Q: The target is the bacterial addiction module toxin RelE, and the binder is a 70-residue minibinder.

Target sequence: MSSSRKIPAIFYRNESGSEPVREWLKTLDKADRQTVGEDIAYVQYKWPIGKPRVDHLRGPIWEVRSKIGNRIARVLFAVEESEMILLHAFVKKTQQTNPADIELATKRLKEWINGQSN

Starting design: SAQEEFLSYIFAELAAIKDPEERAAAYRRYVAEFKALLRSQGVDPDSPEARETIRANLAVFAFMTGNDDD

Predicted starting complex, target first:
Amino acid sequence: MSSSRKIPAIFYRNESGSEPVREWLKTLDKADRQTVGEDIAYVQYKWPIGKPRVDHLRGPIWEVRSKIGNRIARVLFAVEESEMILLHAFVKKTQQTNPADIELATKRLKEWINGQSN
Amino acid sequence: SAQEEFLSYIFAELAAIKDPEERAAAYRRYVAEFKALLRSQGVDPDSPEARETIRANLAVFAFMTGNDDD
């Protein structure tokens, strides 16, 4: 069996030093922080996994969903070289993640990959 | 490596704790223990590299316990 050790979680950081997912997580109250954090940790420990907690969206982009009250928090991520890269996060009441959100995550992943190869 | 094995152990232990205050106390204790391991290996636990290692491996627990600043 391959290793089942947890994978690390990396916050995407833009050129100005901002980490959008980290900043979004800091806006959550204590209870929501536990819920979202536990779901991210579950992905770290169990990867690869799928429904119902995690869905593949497009290309390398995946989504982990957390129920926070009557809303759904969505954290878009990719796994590169056994690292979970947290790319984009938001709350929506709709059933589907918009293409614009997926495109933003994809752009951020490309930026992160290019920064790692510097 | 010993560092990777200890970080995996810490992660599993923190994931098993459901009480937020108990988890926060355990997080602080385990981070201190990991830093002691680093010192024993001649690694500066306050270096940018060590800080990033802790962050990358325990970020969600740092966030969950209010220890995610810096």
């Amino acid at each position: 069996m391959s290793s089942s050790r947890k994978i690390p979680a990396i916050f995407y950081r833009n050129e100005s030093g901002s980490e959008p997912v980290r900043e979004w997580l800091k806006t959550l109250d204590k209870a929501d922080r536990q819920t979202v954090g536990e779901d991210i940790a579950y992905v770290q420990y169990k990867w690869p996994i799928g429904k119902p907690r995690v869905d593949h969206l497009r290309g390398p982009i995946w989504e982990v969903r957390s129920k926070i009250g009557n809303r759904i928090a969505r954290v878009l991520f990719a796994v590169e070289e056994s690292e979970m890269i947290l790319l984009h996060a938001f709350v929506k009441k709709t059933q589907q993640t918009n293409p614009a959100d997926i495109e933003l995550a994809t752009k951020r992943l490309k930026e992160w990959i290019n920064g790692q190869s510097n | 490596s010993a560092q990777e094995e200890f970080l995996s152990y810490i992660f599993a232990e923190l994931a098993a704790i459901k009480d937020p205050e108990e988890r926060a106390a355990a997080y602080r204790r385990y981070v201190a223990e990991f830093k002691a391991l680093l010192r024993s290996q001649g690694v500066d636990p306050d270096s940018p590299e060590a800080r990033e290692t802790i962050r990358a491996n325990l970020a969600v627990f740092a966030f969950m316990t209010g220890n995610d600043d810096d």

How does this design sit on the target?

A: The structures and binding effects described here all come from computation, not measurement. The binder's first helix sets Phe11 against target Lys6, Ala41, Gln44 and Tyr45. From its second helix, Arg23 reaches target Gln34 and Glu38. Its third helix runs along a target strand at Ala9 and the target's own Phe11, and across helical residues including Leu25, Gly37 and Ile40.

Q: Each step mutates the baseline, the best binder so far. Does threonine in place of Ala12 weaken or strengthen the association?

A: Neither, by prediction, so alanine stays. Both side chains only graze target Tyr45 from the first helix, and the added hydroxyl finds no steady partner on the target.

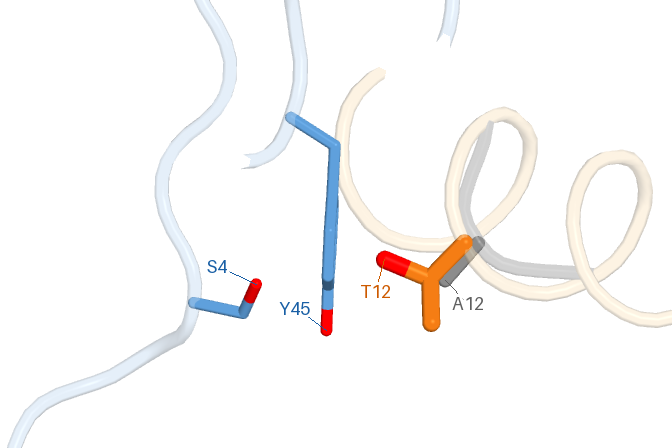
Threonine in place of binder Ala12, with the old side chain gray, the new one orange, and target Ser4 and Tyr45 blue. Each close-up shows one of several predicted models, with close polar atoms joined by dashes; the description keeps to bonds found in a majority of the models.

Q: Tell me what isoleucine in place of Phe63 does to affinity.

A: It raises the predicted affinity, and this becomes the baseline. Phenylalanine, on the third helix, rests against target Leu25. Isoleucine keeps that contact and adds target Phe11, Arg22 and Arg33, so a compact, branched hydrophobe may fit here better than a flat ring. Elsewhere, binder Arg55 and Asp68 gain packing and a salt bridge, respectively, with target Arg22, while binder Val60 shifts from target Ala41 to Gly37.

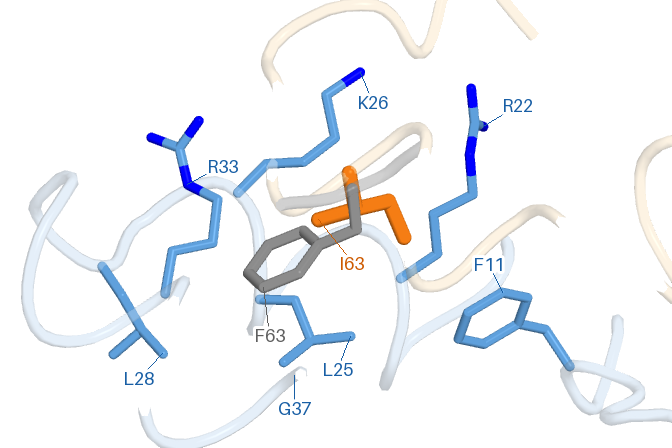
Isoleucine in place of binder Phe63, among target Phe11, Arg22, Leu25 and Arg33.

Q: Is the variant with glutamate in place of Asp70 a stronger binder?

A: No, it is expected to bind about as well, and the baseline stands. Neither acid makes lasting contact with the target from the tip of the binder's tail.

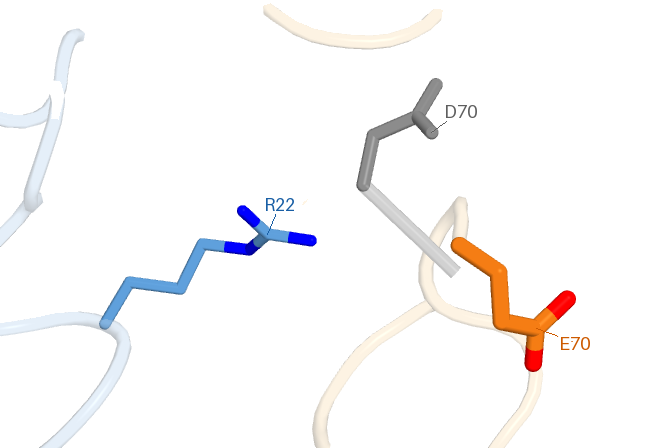
Glutamate in place of binder Asp70, shown with target Arg22.

Q: Rank alanine in place of the binder's Phe11 against the baseline. Which binds more strongly?

A: The baseline, by a wide predicted margin. The ring lies among target Lys6, Ala41, Gln44 and Tyr45, a space a methyl group presumably cannot fill. The variant cannot be placed reliably on the target, so its contacts are unknown.

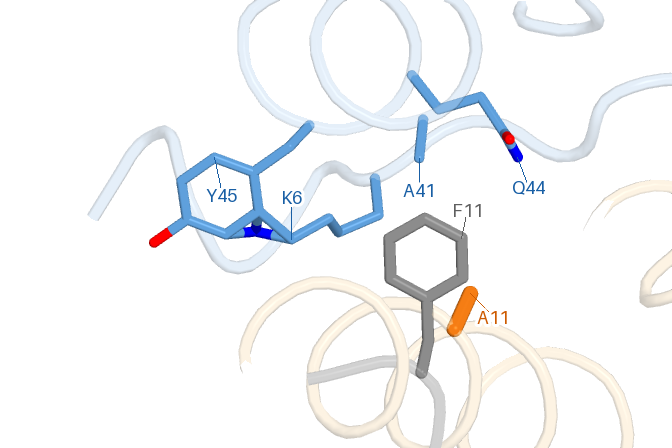
Alanine in place of binder Phe11, shown with target Lys6, Ala41, Gln44 and Tyr45.

Q: Does leucine in place of Phe11 improve binding?

A: No, it makes modelled binding far worse. Leucine still meets target Lys6 and Tyr45 but loses Ala41 and Gln44. Binder Ala12 settles against target Tyr45, while binder Arg55 stops packing against target Arg22. Hydrophobicity alone seems insufficient here, and phenylalanine stays.

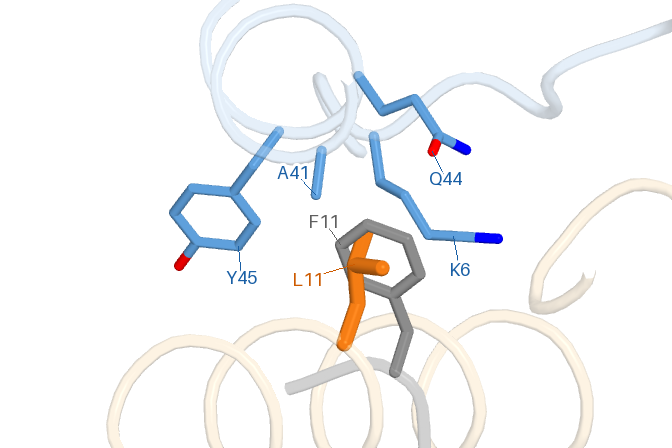
Leucine in place of binder Phe11, with target Lys6, Ala41, Gln44 and Tyr45.

Q: Do valine in place of Phe11 and glycine in place of Ala56 together weaken or strengthen the association?

A: They are predicted to weaken it greatly, and neither is kept. Of the ring's target partners, valine retains only Lys6. Glycine preserves alanine's backbone hydrogen bond with target Ala9, which needs no side chain. Binder Arg55 again loses its packing with target Arg22. This step alone cannot divide the loss between the mutations.

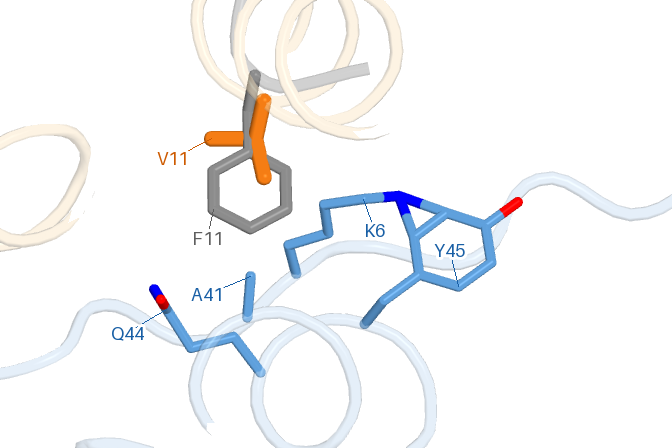
Valine in place of binder Phe11, with target Lys6, Ala41, Gln44 and Tyr45.

Q: What does valine in place of Phe11 do to affinity by itself?

A: It sharply lowers the computed affinity, so the baseline holds. Valine again reaches only target Lys6, probably being too short to span across to the target helix. The glycine is therefore not needed for a large loss.

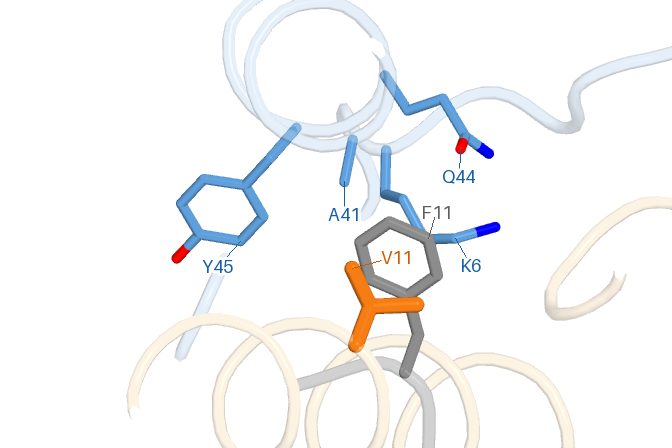
Valine in place of binder Phe11, shown with target Lys6, Ala41, Gln44 and Tyr45.

Q: With aspartate in place of Glu52 and leucine in place of Arg55, is the binder stronger?

A: No, it is predicted to be weaker, and both are dropped. On the third helix, Glu52 forms a salt bridge with target Arg13, and Arg55 with target Glu19. The shorter aspartate has no steady contact, and leucine merely brushes target Ala9. Losing the bridges may outweigh any relief from removing a positive charge near target Arg13 and Arg22.

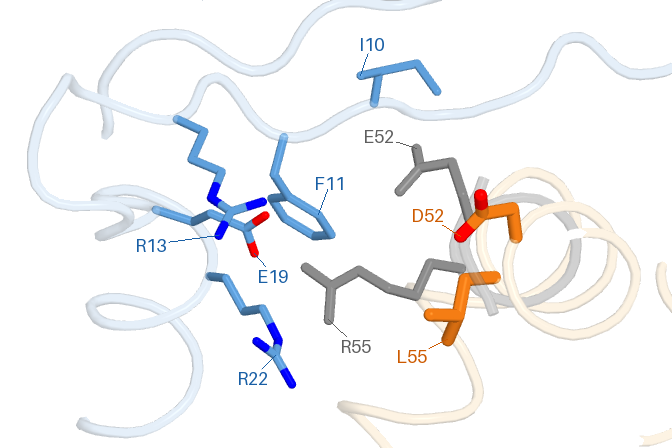
Leucine in place of binder Arg55 and aspartate in place of Glu52, with target Arg13, Glu19 and Arg22.

Q: Which binds more strongly, the baseline or the variant with leucine in place of Ala15?

A: The variant appears far stronger in the predictions and becomes the baseline. Alanine makes no steady contact, whereas leucine reaches from the first helix to target Tyr45, plausibly shielding that ring from water. Binder Ala12 also closes against Tyr45, and binder Arg23 against target Glu38, although binder Arg55 eases off target Arg22.

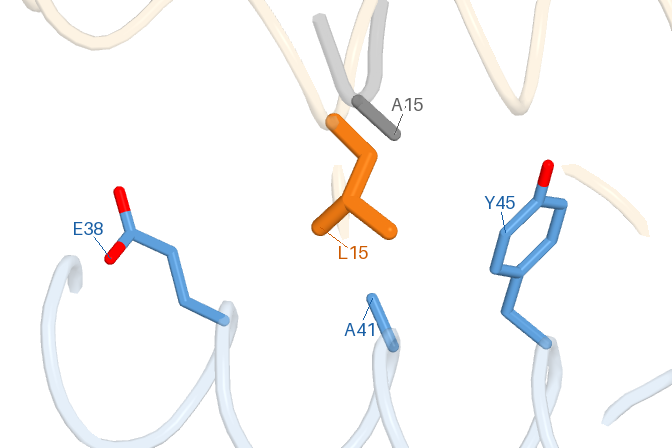
Leucine in place of binder Ala15, with target Glu38, Ala41 and Tyr45.

Q: Do serine in place of Arg55 and alanine in place of Phe61 improve binding?

A: No, they make predicted binding far worse, and neither carries forward. Serine gives up the salt bridge to target Glu19, and alanine loses the ring's contact with target Ala41. The binder's second helix also loosens from target Gln34. New contacts, including a salt bridge from binder Glu4 to target Arg5, apparently fail to compensate. Either mutation, or both, could be responsible.

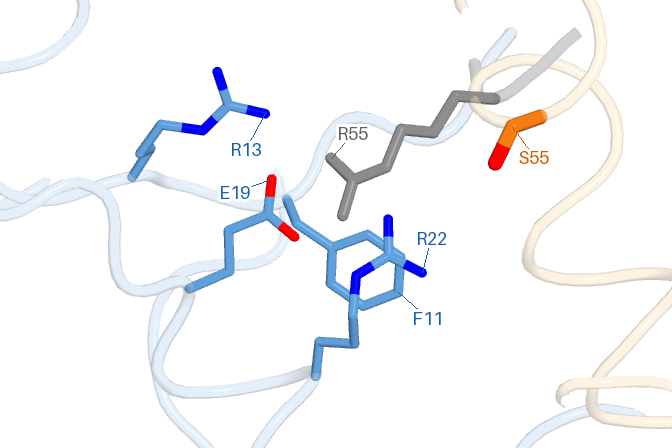
Serine in place of binder Arg55, with target Phe11, Arg13, Glu19 and Arg22.

Q: Does alanine in place of Ile63 weaken or strengthen the association?

A: It weakens the modelled association, so isoleucine stays. Alanine only skims target Phe11, Leu25 and Arg33 and loses Arg22. Binder Ala59 comes against target Phe11, but the site is probably left underfilled.

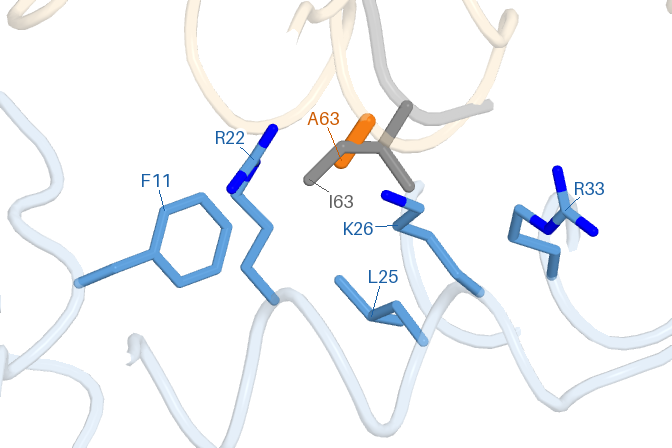
Alanine in place of binder Ile63, with target Phe11, Arg22, Leu25 and Arg33.

Q: Tell me what glutamine in place of Thr65 does to affinity.

A: It lowers the predicted affinity and is not kept. Both residues make only glancing contact with target Gln34 from the third helix, so the contacts do not explain the loss.

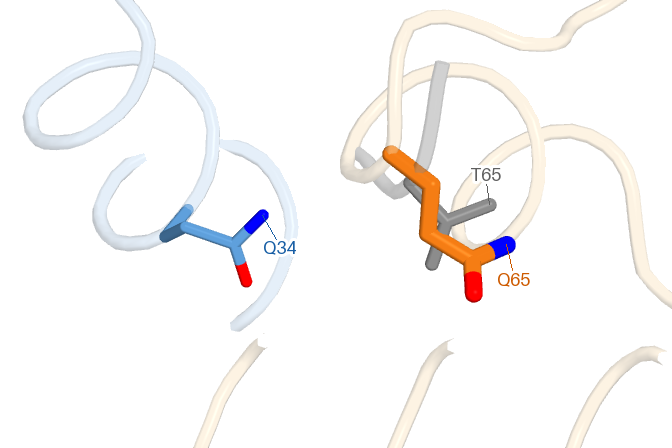
Glutamine in place of binder Thr65, with target Gln34.

Q: Is the variant with isoleucine in place of Ala12 and alanine in place of Ile63 a stronger binder?

A: No, it is computed to be weaker, and the baseline stands. Isoleucine at 12 leans on target Tyr45 as alanine does. Alanine at 63 has only faint contact with target Phe11, Arg22, Leu25 and Arg33. Since that mutation is unfavorable alone, it likely explains this loss too.

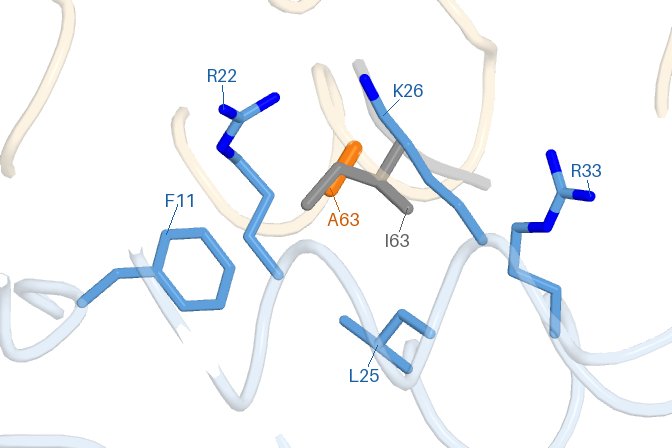
Alanine in place of binder Ile63, among target Phe11, Arg22, Leu25 and Arg33.

Q: Rank glutamate in place of Ser8, together with glycine in place of Ala59, against the baseline.

A: The variant is predicted to bind more strongly, and both mutations carry forward. Serine only brushes target Ser3, Ser4 and Lys6. Glutamate lies along Arg5 and Lys6 and hydrogen bonds to the Lys6 backbone, and an acid plausibly suits this basic loop. Glycine gives up a slight contact with target Phe11. Neither mutation is seen alone, so the gain belongs to the pair.

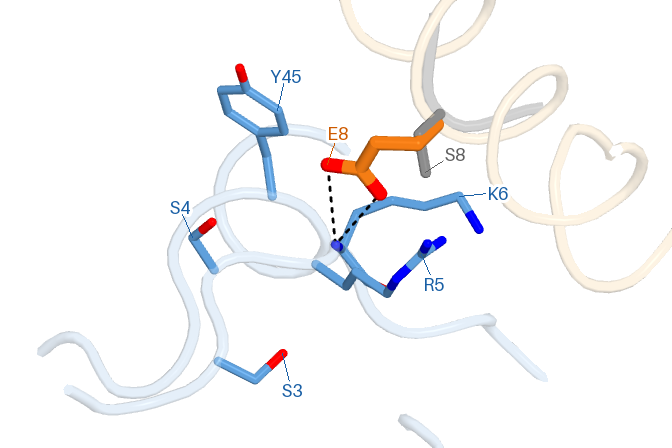
Glutamate in place of binder Ser8, with target Ser3, Ser4, Arg5 and Lys6.

Q: Does methionine in place of Ala56 improve binding?

A: No, the predicted effect is roughly neutral, so alanine remains. Methionine keeps the backbone hydrogen bond to target Ala9 and adds contact with Pro8 and Ile10. The cost of ordering a flexible side chain may offset that extra packing.

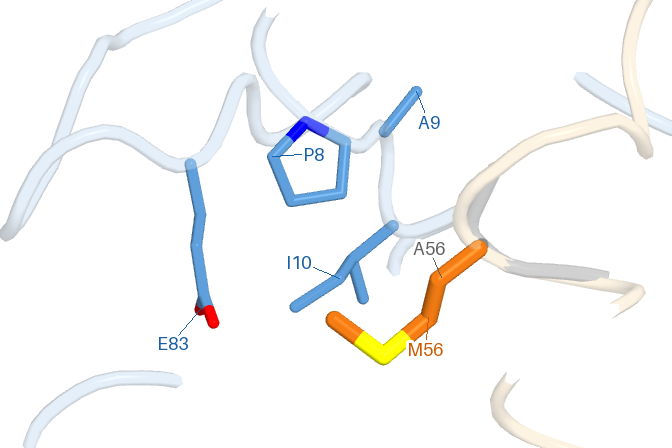
Methionine in place of binder Ala56, with target Pro8, Ala9 and Ile10.

Q: Does histidine in place of the binder's Phe11 weaken or strengthen the association?

A: Neither, as modelled, and phenylalanine stays. Histidine meets the same target residues, Lys6, Ala41, Gln44 and Tyr45, and adds a hydrogen bond to the Ala41 backbone. Binder Leu15 gains contact with target Ala41, while binder Glu8 loses packing against target Lys6. Set beside alanine, valine and leucine, this suggests the site favors a flat aromatic ring, even a polar one.

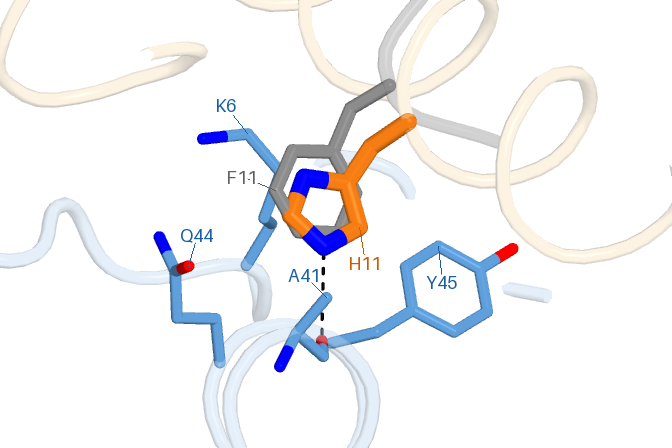
Histidine in place of binder Phe11, with target Lys6, Ala41, Gln44 and Tyr45.

Q: What do arginine in place of Pro20 and glutamine in place of Asp69 do to affinity?

A: They leave the expected affinity about unchanged, and neither is adopted. On the second helix, proline touches target Gln34, and arginine extends that to Lys30 and Ala31. In the tail, glutamine loses aspartate's marginal contact with target Arg22. The effects may each be small, or they may cancel.

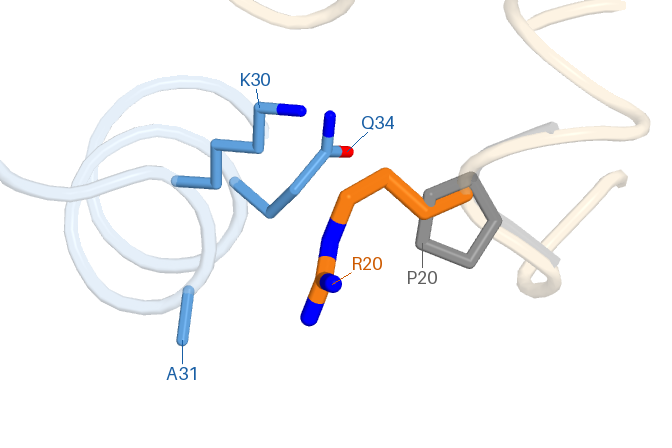
Arginine in place of binder Pro20, with target Lys30, Ala31 and Gln34.

Q: Is the variant with phenylalanine in place of Leu15 a stronger binder?

A: No, it is predicted to bind about as well, so leucine stays. The ring keeps target Tyr45 and adds Ala41 and Tyr42, but binder Ala12 loses its hold on Tyr45. Leucine seems to supply enough bulk already.

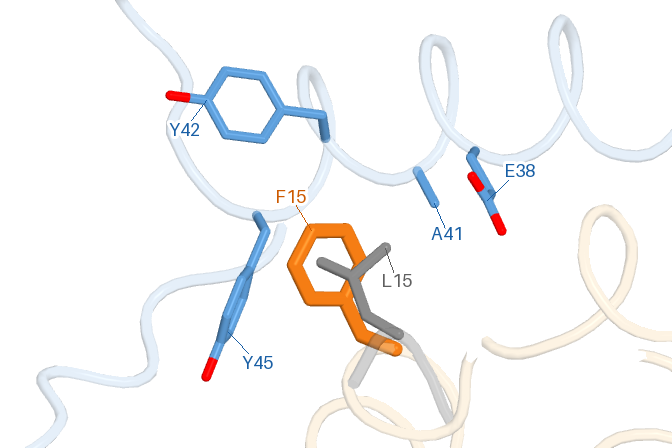
Phenylalanine in place of binder Leu15, with target Ala41, Tyr42 and Tyr45.

Q: Which design ranks best overall?

A: The one with glutamate in place of Ser8, leucine in place of Ala15, glycine in place of Ala59 and isoleucine in place of Phe63. It is predicted to bind far better than the start, and its interface is modelled with confidence.

Final design: SAQEEFLEYIFAELLAIKDPEERAAAYRRYVAEFKALLRSQGVDPDSPEARETIRANLGVFAIMTGNDDD

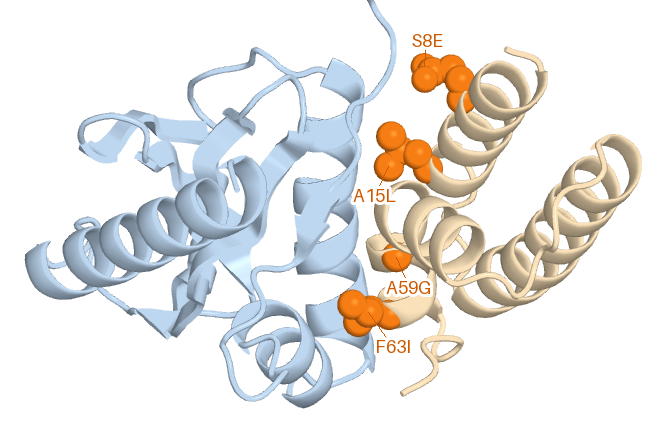
The whole final complex, with the target pale blue, the binder pale orange, and side chains that differ from the start as orange spheres.

Q: What does this target want from a binder?

A: On the binder's first helix, the predictions favor an aromatic ring at 11, phenylalanine or histidine, spanning from target Lys6 to Ala41, Gln44 and Tyr45. They also favor a large hydrophobe at 15, leucine or phenylalanine, against target Tyr45. On the third helix, they prefer isoleucine at 63 to either phenylalanine or alanine for the site around target Leu25.

With less certainty, because the mutations come in pairs, they favor glutamate at 8 beside the target's basic loop along with glycine at 59. The same caution applies to keeping binder Glu52 and Arg55 opposite target Arg13 and Glu19, and binder Phe61 against target Ala41.

They argue against alanine, valine or leucine at binder position 11, against glutamine at 65, and against stripping the third helix of its salt bridges and packing. Larger side chains at 20 and 56 touch more of the target without a predicted gain, so added contact seems to help only where its shape and chemistry suit the site.